Substitutions at the interface of a minibinder with a DUF35 domain-containing protein

The target was a DUF35 domain-containing protein from an unclassified Novosphingobium, or possibly one domain of it, with the sequence: MMYVSAVTPFAHKSESADVTVTDGQYHCRAFSYPCHAVEGEVVTEPLQLFDEAICLMFEDAEPRIESTGDVGFRHFGVAKVLDVENDLLSVGELIFQVGELPRGLAVGDAVEFECVRIDLR

The starting design was a helical minibinder of 68 residues: SDEKIRELLSRYSISRIVREYRIYLDFKRLYDAGDISEEQFRALAGAYFDIRKYLTDEELAQLARENQ

Folding the sequences together gives this model.
Amino acid sequence: MMYVSAVTPFAHKSESADVTVTDGQYHCRAFSYPCHAVEGEVVTEPLQLFDEAICLMFEDAEPRIESTGDVGFRHFGVAKVLDVENDLLSVGELIFQVGELPRGLAVGDAVEFECVRIDLR
Amino acid sequence: SDEKIRELLSRYSISRIVREYRIYLDFKRLYDAGDISEEQFRALAGAYFDIRKYLTDEELAQLARENQ
């Protein structure tokens, strides 16, 4: 399951926050506005990729997800197609919804992805 | 113009445009208060600056009112 492991508002009284979401093995930095997240909270809905690019991988590869180490929310990684009807990807138990998956993908396909930001709604 | 608006809507849905505008307003307030740096502001509100190439702040405010 995926859950909130840290919530860091951008400043005092900000409605925006930097939220760490993890499944215990993988993690990502999610942007939340307006942020209602609480540390320890289970995340039951997919995270949203913003301004993503997705490419079918020629071969299977180890799942991974990486972020910039400063103010950036850009992420890169390798995911599996979880659900073609609902446009879902997974990295471990982290679940991401995208705008529209490329045609011809099947559940279990490995994809390389990048995005400008991951959003927690 | 109609051409510019079509180009914008090919890249962003209306709901995304409104969301990015509201995010910008939050970060503008933080930046004006000195709570975040210019570098942080530009990184966090960058999509707004792209959208502003197509729409004025007045048009964005109207879209936000219409799309609550």

The site spanned strands and loops of the target. It combined a largely aromatic surface (Phe10, Phe31, Tyr33, Phe50, Val71 and Phe73) with a polar loop (Ser14, Glu15 and Ser16) and a group of charges (Arg117, Asp119 and Arg121). Nothing was measured in the laboratory; structures and outcomes alike were computed predictions. Each round began from the best design so far.

Round 1. Arg16Glu and Phe27Met altered the binder's second helix. Arg16 had touched target Phe50 and formed a salt bridge with Asp119, close to Arg117 and Arg121, while Phe27 had met target Phe10, Ser16 and Phe31. Binding was predicted to be greatly improved, and both substitutions were carried forward. Glu16 made no lasting contact and Met27 kept only Phe31, but binder Ile36 and Leu44 gained target Phe10 and Phe31, respectively. Reduced charge repulsion or closer seating around the slimmer methionine may have helped, although neither substitution was tested alone.

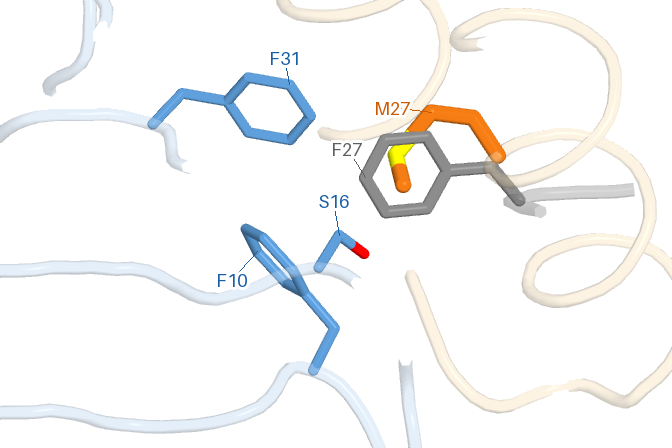
Phe27Met with target Phe10, Ser16 and Phe31, showing the old side chain in gray, the new in orange and target residues in blue. Here and below, any dashes link polar atoms that lie close in one sampled model; only those that persist from model to model count as bonds in the text.

Round 2. Tyr12Gln and Leu44Phe were combined. Tyr12, in a loop, had rested on target Phe50; Leu44, in the third helix, had sat among target Phe10, Phe31, Phe73 and Arg117, its backbone hydrogen-bonded to that arginine. Our calculations indicated that the pair strongly disfavored complex formation. Gln12 only grazed Phe50, and Phe44 lost Phe10 and the hydrogen bond, so poorer packing at either position could have been responsible.

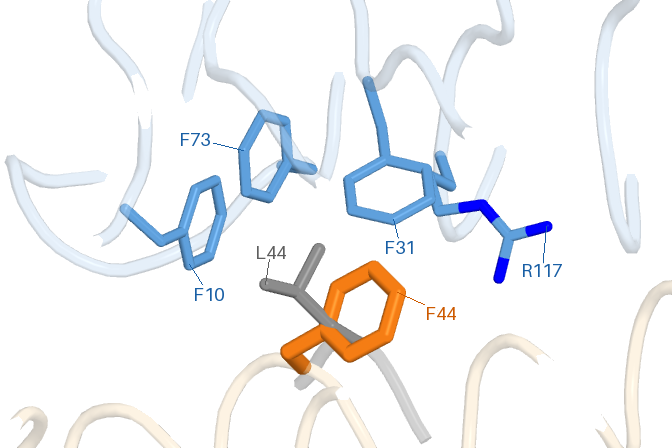
Leu44Phe with target Phe10, Phe31, Phe73 and Arg117.

Round 3. Arg19Lys accompanied Leu44Tyr at the target's phenylalanine cluster. Arg19, in the second helix, had hydrogen-bonded to the backbone of target Tyr33, paired with Asp119 and touched Arg121. This form was predicted to grip the target far less tightly. Lys19 kept the hydrogen bond but lost the salt bridge, and Tyr44 no longer packed against target Arg117. The ring may have fitted poorly where leucine had sat, though the two effects were not separated.

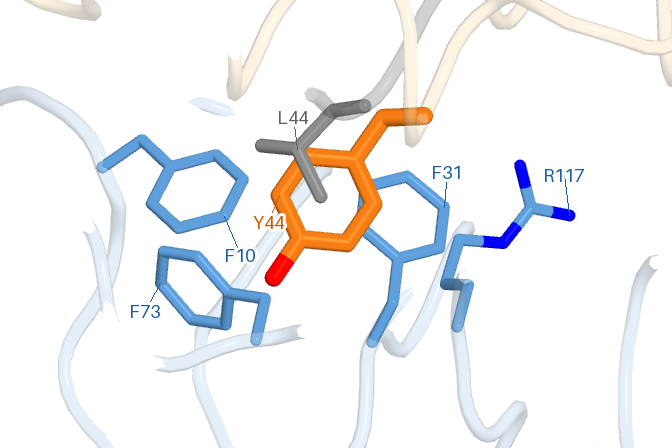
Leu44Tyr with target Phe10, Phe31, Phe73 and Arg117.

Round 4. Glu20Phe and Gln40Met replaced two polar helical residues. Glu20 had touched target Phe50 and formed a salt bridge with Arg117, and Gln40 had lain against target Val71. In the predictions, the variant bound far less tightly than the best design so far. Phe20 retained Phe50, and Met40 added target Phe10 and Phe73. The extra nonpolar contact perhaps could not compensate for depriving Arg117 of its charge partner.

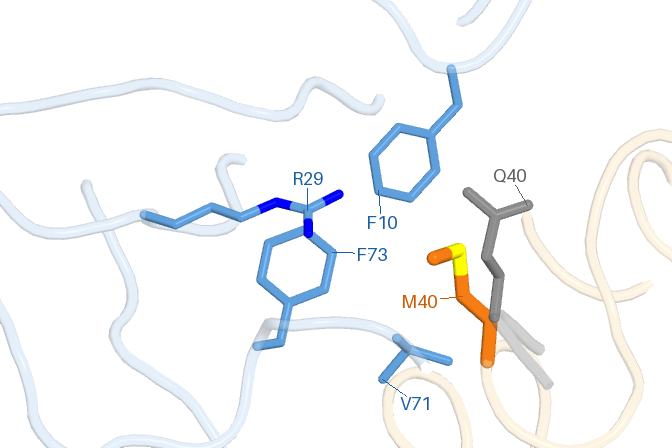
Gln40Met with target Phe10, Arg29, Val71 and Phe73.

Round 5. Tyr12Trp enlarged the ring on target Phe50, and Leu44Met changed the residue in the phenylalanine cluster. Together they were predicted to leave a much poorer binder. Trp12 kept Phe50, and Met44 kept the phenylalanines and the backbone hydrogen bond but stopped packing against target Arg117. Leucine's branched shape may have mattered, although the contacts hardly explained so large a loss.

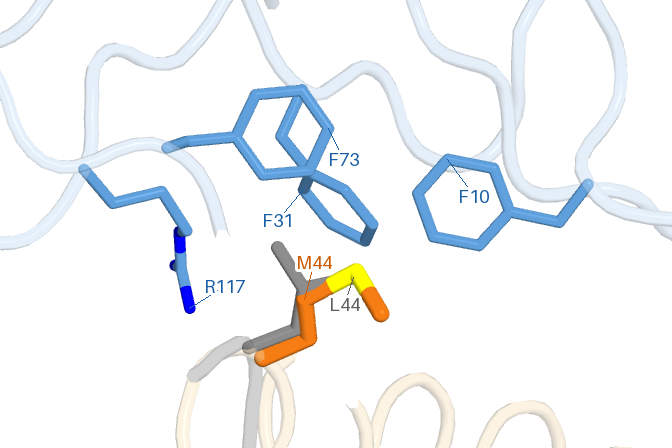
Leu44Met with target Phe10, Phe31, Phe73 and Arg117.

Round 6. Met27Leu alone replaced the methionine lying against target Phe31. According to the calculations, binding would probably be compromised. Leu27 only brushed target Ser16 and Phe31, suggesting that the shorter, branched side chain could not reach the ring as methionine had.

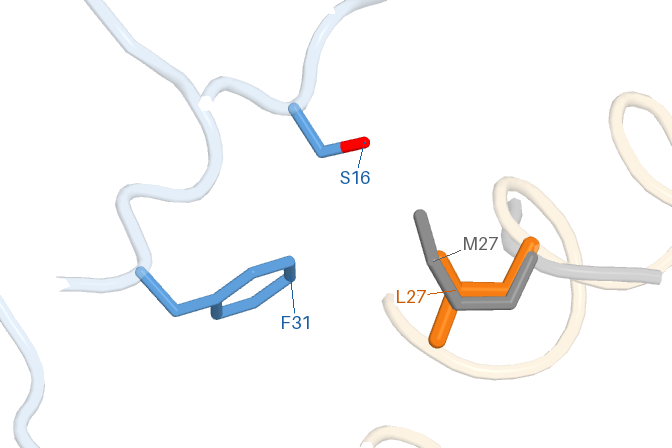
Met27Leu with target Ser16 and Phe31.

Round 7. Arg22Met and Leu30Tyr both lay in the second helix. Arg22 had contacted target Tyr33, whereas Leu30 had merely skimmed target Phe10, Ala11, Ser14 and Ser16. Our calculations indicated that the pair was roughly neutral toward complex formation, and it was not retained. Met22 kept Tyr33, while Tyr30 settled against Phe10, Ala11 and Ser14 and hydrogen-bonded to the backbone of target Glu15. Either these contacts added little or the substitutions offset each other.

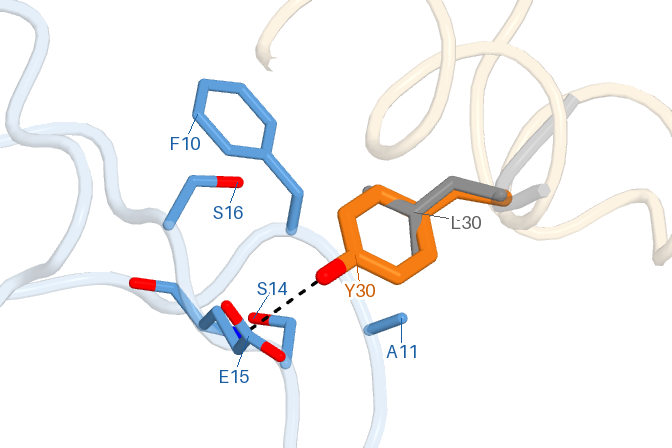
Leu30Tyr with target Phe10, Ala11, Ser14, Glu15 and Ser16.

Round 8. Ser37Phe changed a loop residue that scarcely reached target Val71, and Ala47Glu a third-helix residue resting on target Phe50. The modelled grip of this form was far weaker. Phe37 remained peripheral and Glu47 still met Phe50, but binder Tyr12 and Glu20 both lost that ring. A larger, charged residue at position 47 may have disturbed the packing around it.

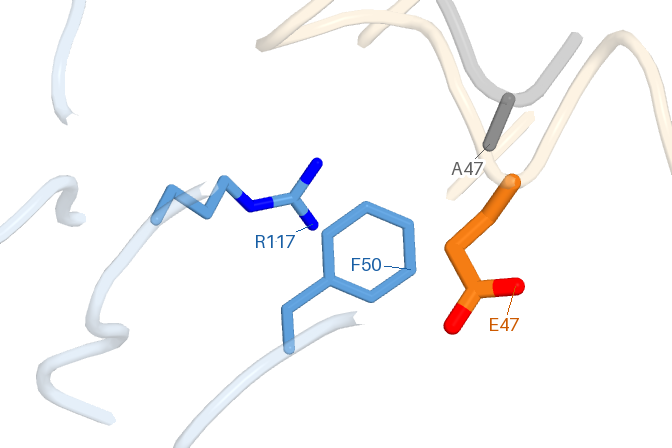
Ala47Glu with target Phe50 and Arg117.

Round 9. Leu44Tyr was made by itself, at the leucine contacting target Phe10, Phe31, Phe73 and Arg117. Taken alone, the variant was expected to bind far less tightly than the best design so far. Tyr44 reached target Val71 but lost both packing and hydrogen bonding with Arg117, while binder Met27 and Ile36 lost Phe31 and Phe10, respectively. The bulky ring probably displaced its neighbors, and this substitution could have sufficed for the result of round 3.

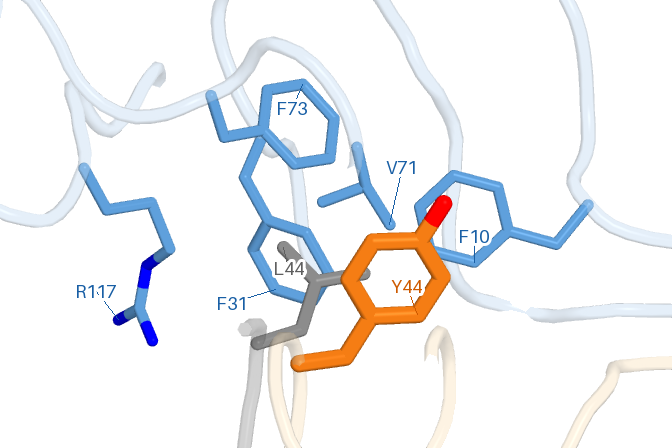
Leu44Tyr with target Phe10, Phe31, Val71, Phe73 and Arg117.

Round 10. Tyr12Lys replaced the ring on target Phe50, alongside Leu44Phe in the phenylalanine cluster. Against the best design so far, the prediction was a much poorer binder. Lys12 held no stable contact, and Phe44 lost the backbone hydrogen bond to target Arg117 despite keeping leucine's packing partners. As in round 2, either loss might have contributed.

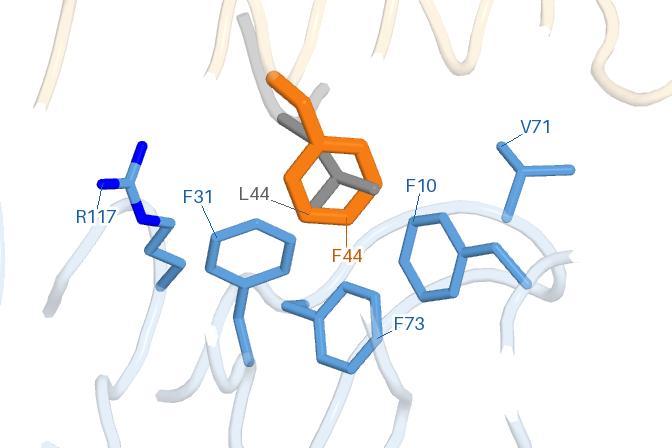
Leu44Phe with target Phe10, Phe31, Val71, Phe73 and Arg117.

Round 11. Arg19His changed the residue bonded to target Tyr33 and Asp119, and Asp35Leu a loop residue touching target Ala11. With both in place, computed binding was severely compromised. His19 lay against target Tyr33 and Arg121 without either polar bond, and Leu35 scarcely met Ala11. Binder Tyr12 and Glu20 also lost target Phe50, suggesting a wider shift that could not be assigned to either substitution.

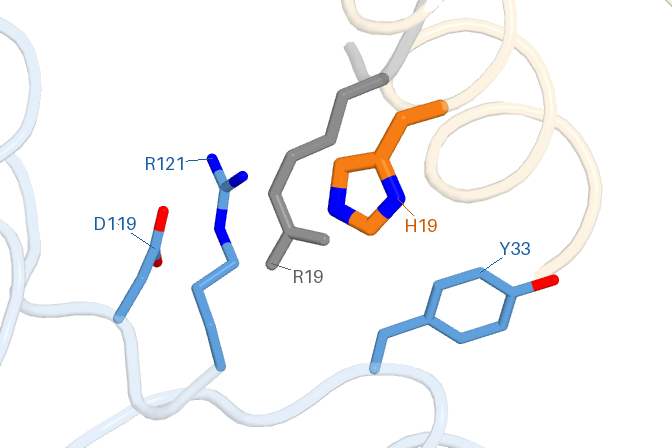
Arg19His with target Tyr33, Asp119 and Arg121.

Round 12. Met27Leu, at the contact with target Phe31, was paired with Glu39Phe, at a third-helix residue that had grazed target Asp70 and Val71. Our calculations indicated that complex formation was strongly disfavored. Phe39 gained a hold on Val71, but Leu27 again made only glancing contacts. The loss exceeded that of round 6, hinting at an added cost of Phe39 that the contacts did not explain.

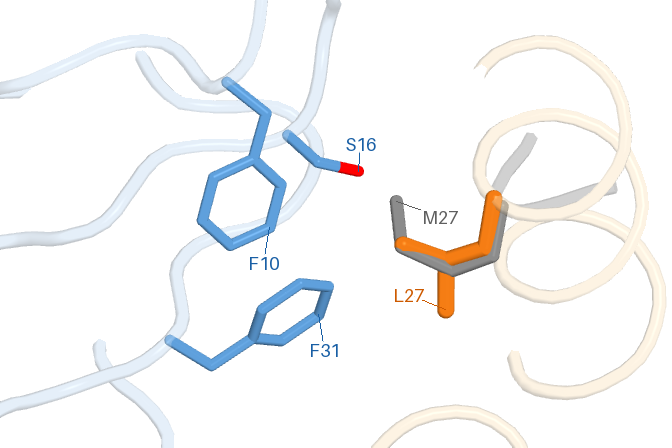
Met27Leu with target Phe10, Ser16 and Phe31.

Round 13. Arg22Lys and Met27Leu altered residues resting on target Tyr33 and Phe31, respectively. This form was predicted to hold the target less tightly. Lys22 preserved the Tyr33 contact, whereas Leu27 hardly reached Phe31. The resemblance to round 6 suggested that leucine accounted for most of the loss.

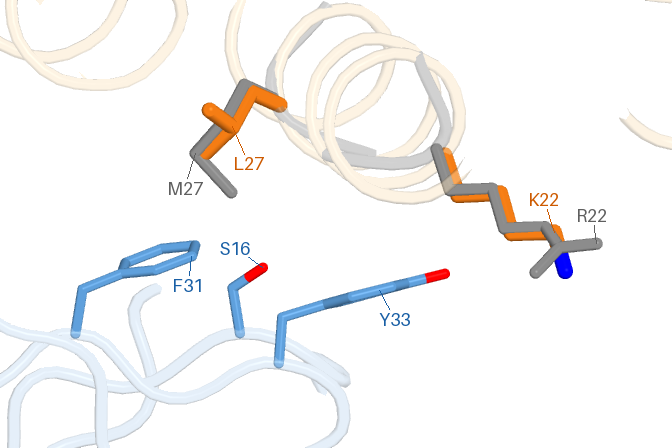
Met27Leu and Arg22Lys with target Ser16, Phe31 and Tyr33.

Round 14. Arg19Asn shortened the residue that engaged target Tyr33, Asp119 and Arg121. The calculations suggested that the variant might well bind as tightly as the best design so far, and it was not adopted. Asn19 made no persistent contact, and binder Tyr12 gained target Asp51. Arginine's bonds may have been offset by repulsion from target Arg117 and Arg121, so their loss alone probably did not explain rounds 3 and 11.

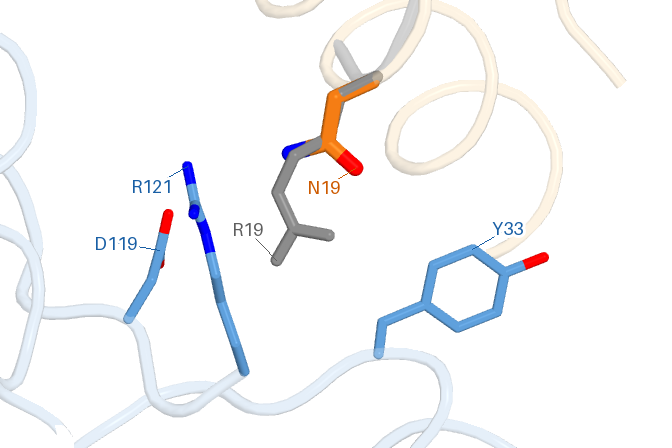
Arg19Asn with target Tyr33, Asp119 and Arg121.

Round 15. Asp26Glu lengthened a second-helix residue that had hydrogen-bonded to target Ser16 and touched Tyr33, close to the like charge of Glu15. It was predicted to give a better binder and was carried forward. Glu26 kept both contacts, also packed against Ser16 and no longer lay near Glu15. The extra methylene probably eased repulsion while preserving the hydrogen bond.

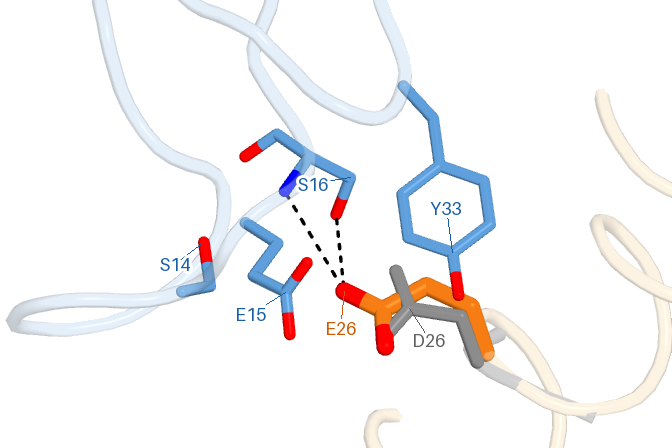
Asp26Glu with target Ser14, Glu15, Ser16 and Tyr33.

Round 16. Ile23Arg placed a charge in the second helix, where isoleucine had rested on target Phe31. Binding was expected to be greatly compromised. Arg23 kept Phe31 and paired with target Asp119 but pressed against Arg117, while binder Arg19 lost its salt bridge and binder Leu44 its packing with Arg117. The new salt bridge thus seemed merely to replace another, at the price of crowding like charges beside a nonpolar surface.

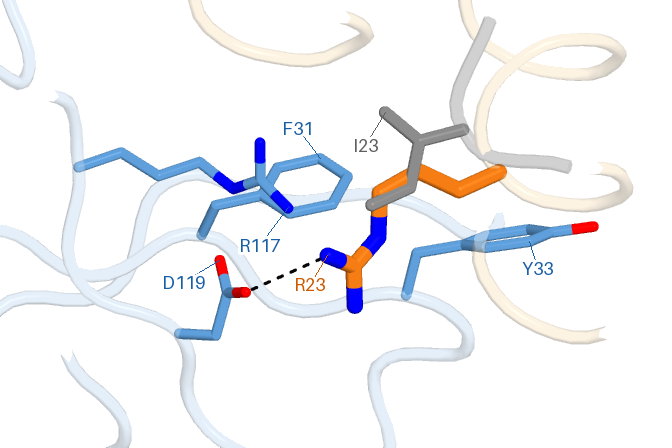
Ile23Arg with target Phe31, Tyr33, Arg117 and Asp119.

Round 17. Met27Ala and Glu39Ala truncated side chains that, in this design, contacted target Phe31 and Asp70, respectively. Our calculations indicated that the pair strongly disfavored complex formation. Ala39 touched target Val71, but Ala27 had no lasting partner; binder Tyr12 and Glu20 lost target Phe50, and binder Leu44 lost target Phe10. A gap at position 27 was a plausible cause, though Glu39Ala may have contributed.

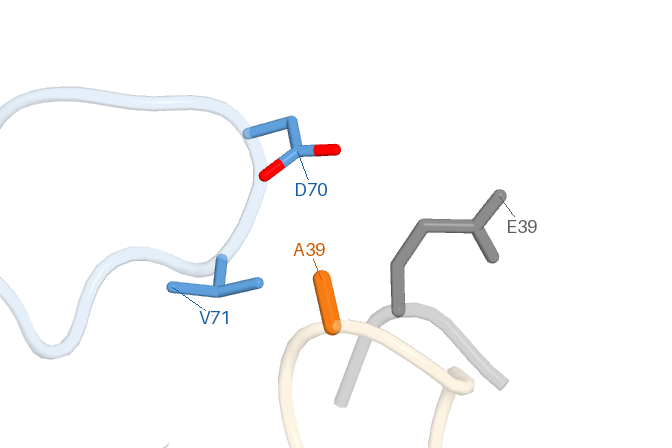
Glu39Ala with target Asp70 and Val71.

The best design overall carried Arg16Glu, Asp26Glu and Phe27Met. It was predicted to bind far better than the starting design, with a confidently modelled interface. Its sequence was: SDEKIRELLSRYSISEIVREYRIYLEMKRLYDAGDISEEQFRALAGAYFDIRKYLTDEELAQLARENQ

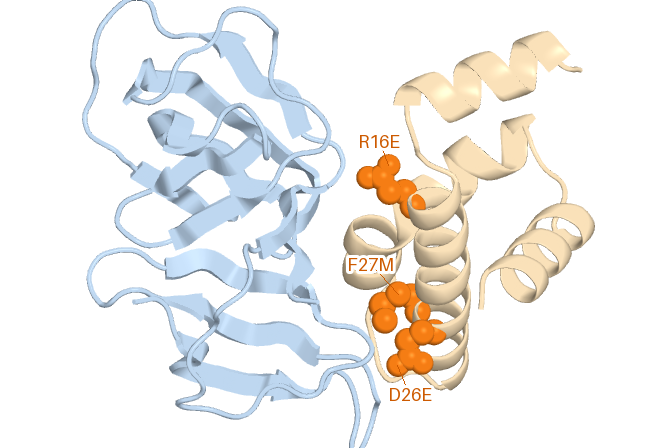
The final complex, with the target in pale blue, the binder in pale orange and the side chains that differ from the start as orange spheres.

The predictions favored a core of medium-sized nonpolar side chains against the target's rings: binder Ile23 and Met27 on target Phe31, and binder Leu44 among target Phe10, Phe31, Phe73 and Arg117. Around this core they favored glutamate at binder position 26, long enough to bond to target Ser16 while avoiding Glu15. Paired substitutions gave less certain support for glutamate over arginine at binder position 16, for binder Glu20 opposite target Arg117, and for binder Tyr12 and the small Ala47 beside target Phe50. Binder positions 19, 22 and 30 tolerated some change. The predictions disfavored arginine at position 23, side chains shorter than methionine at 27 and an aromatic ring at 44, most clearly tyrosine. Added contacts brought no predicted benefit when they displaced those of the core.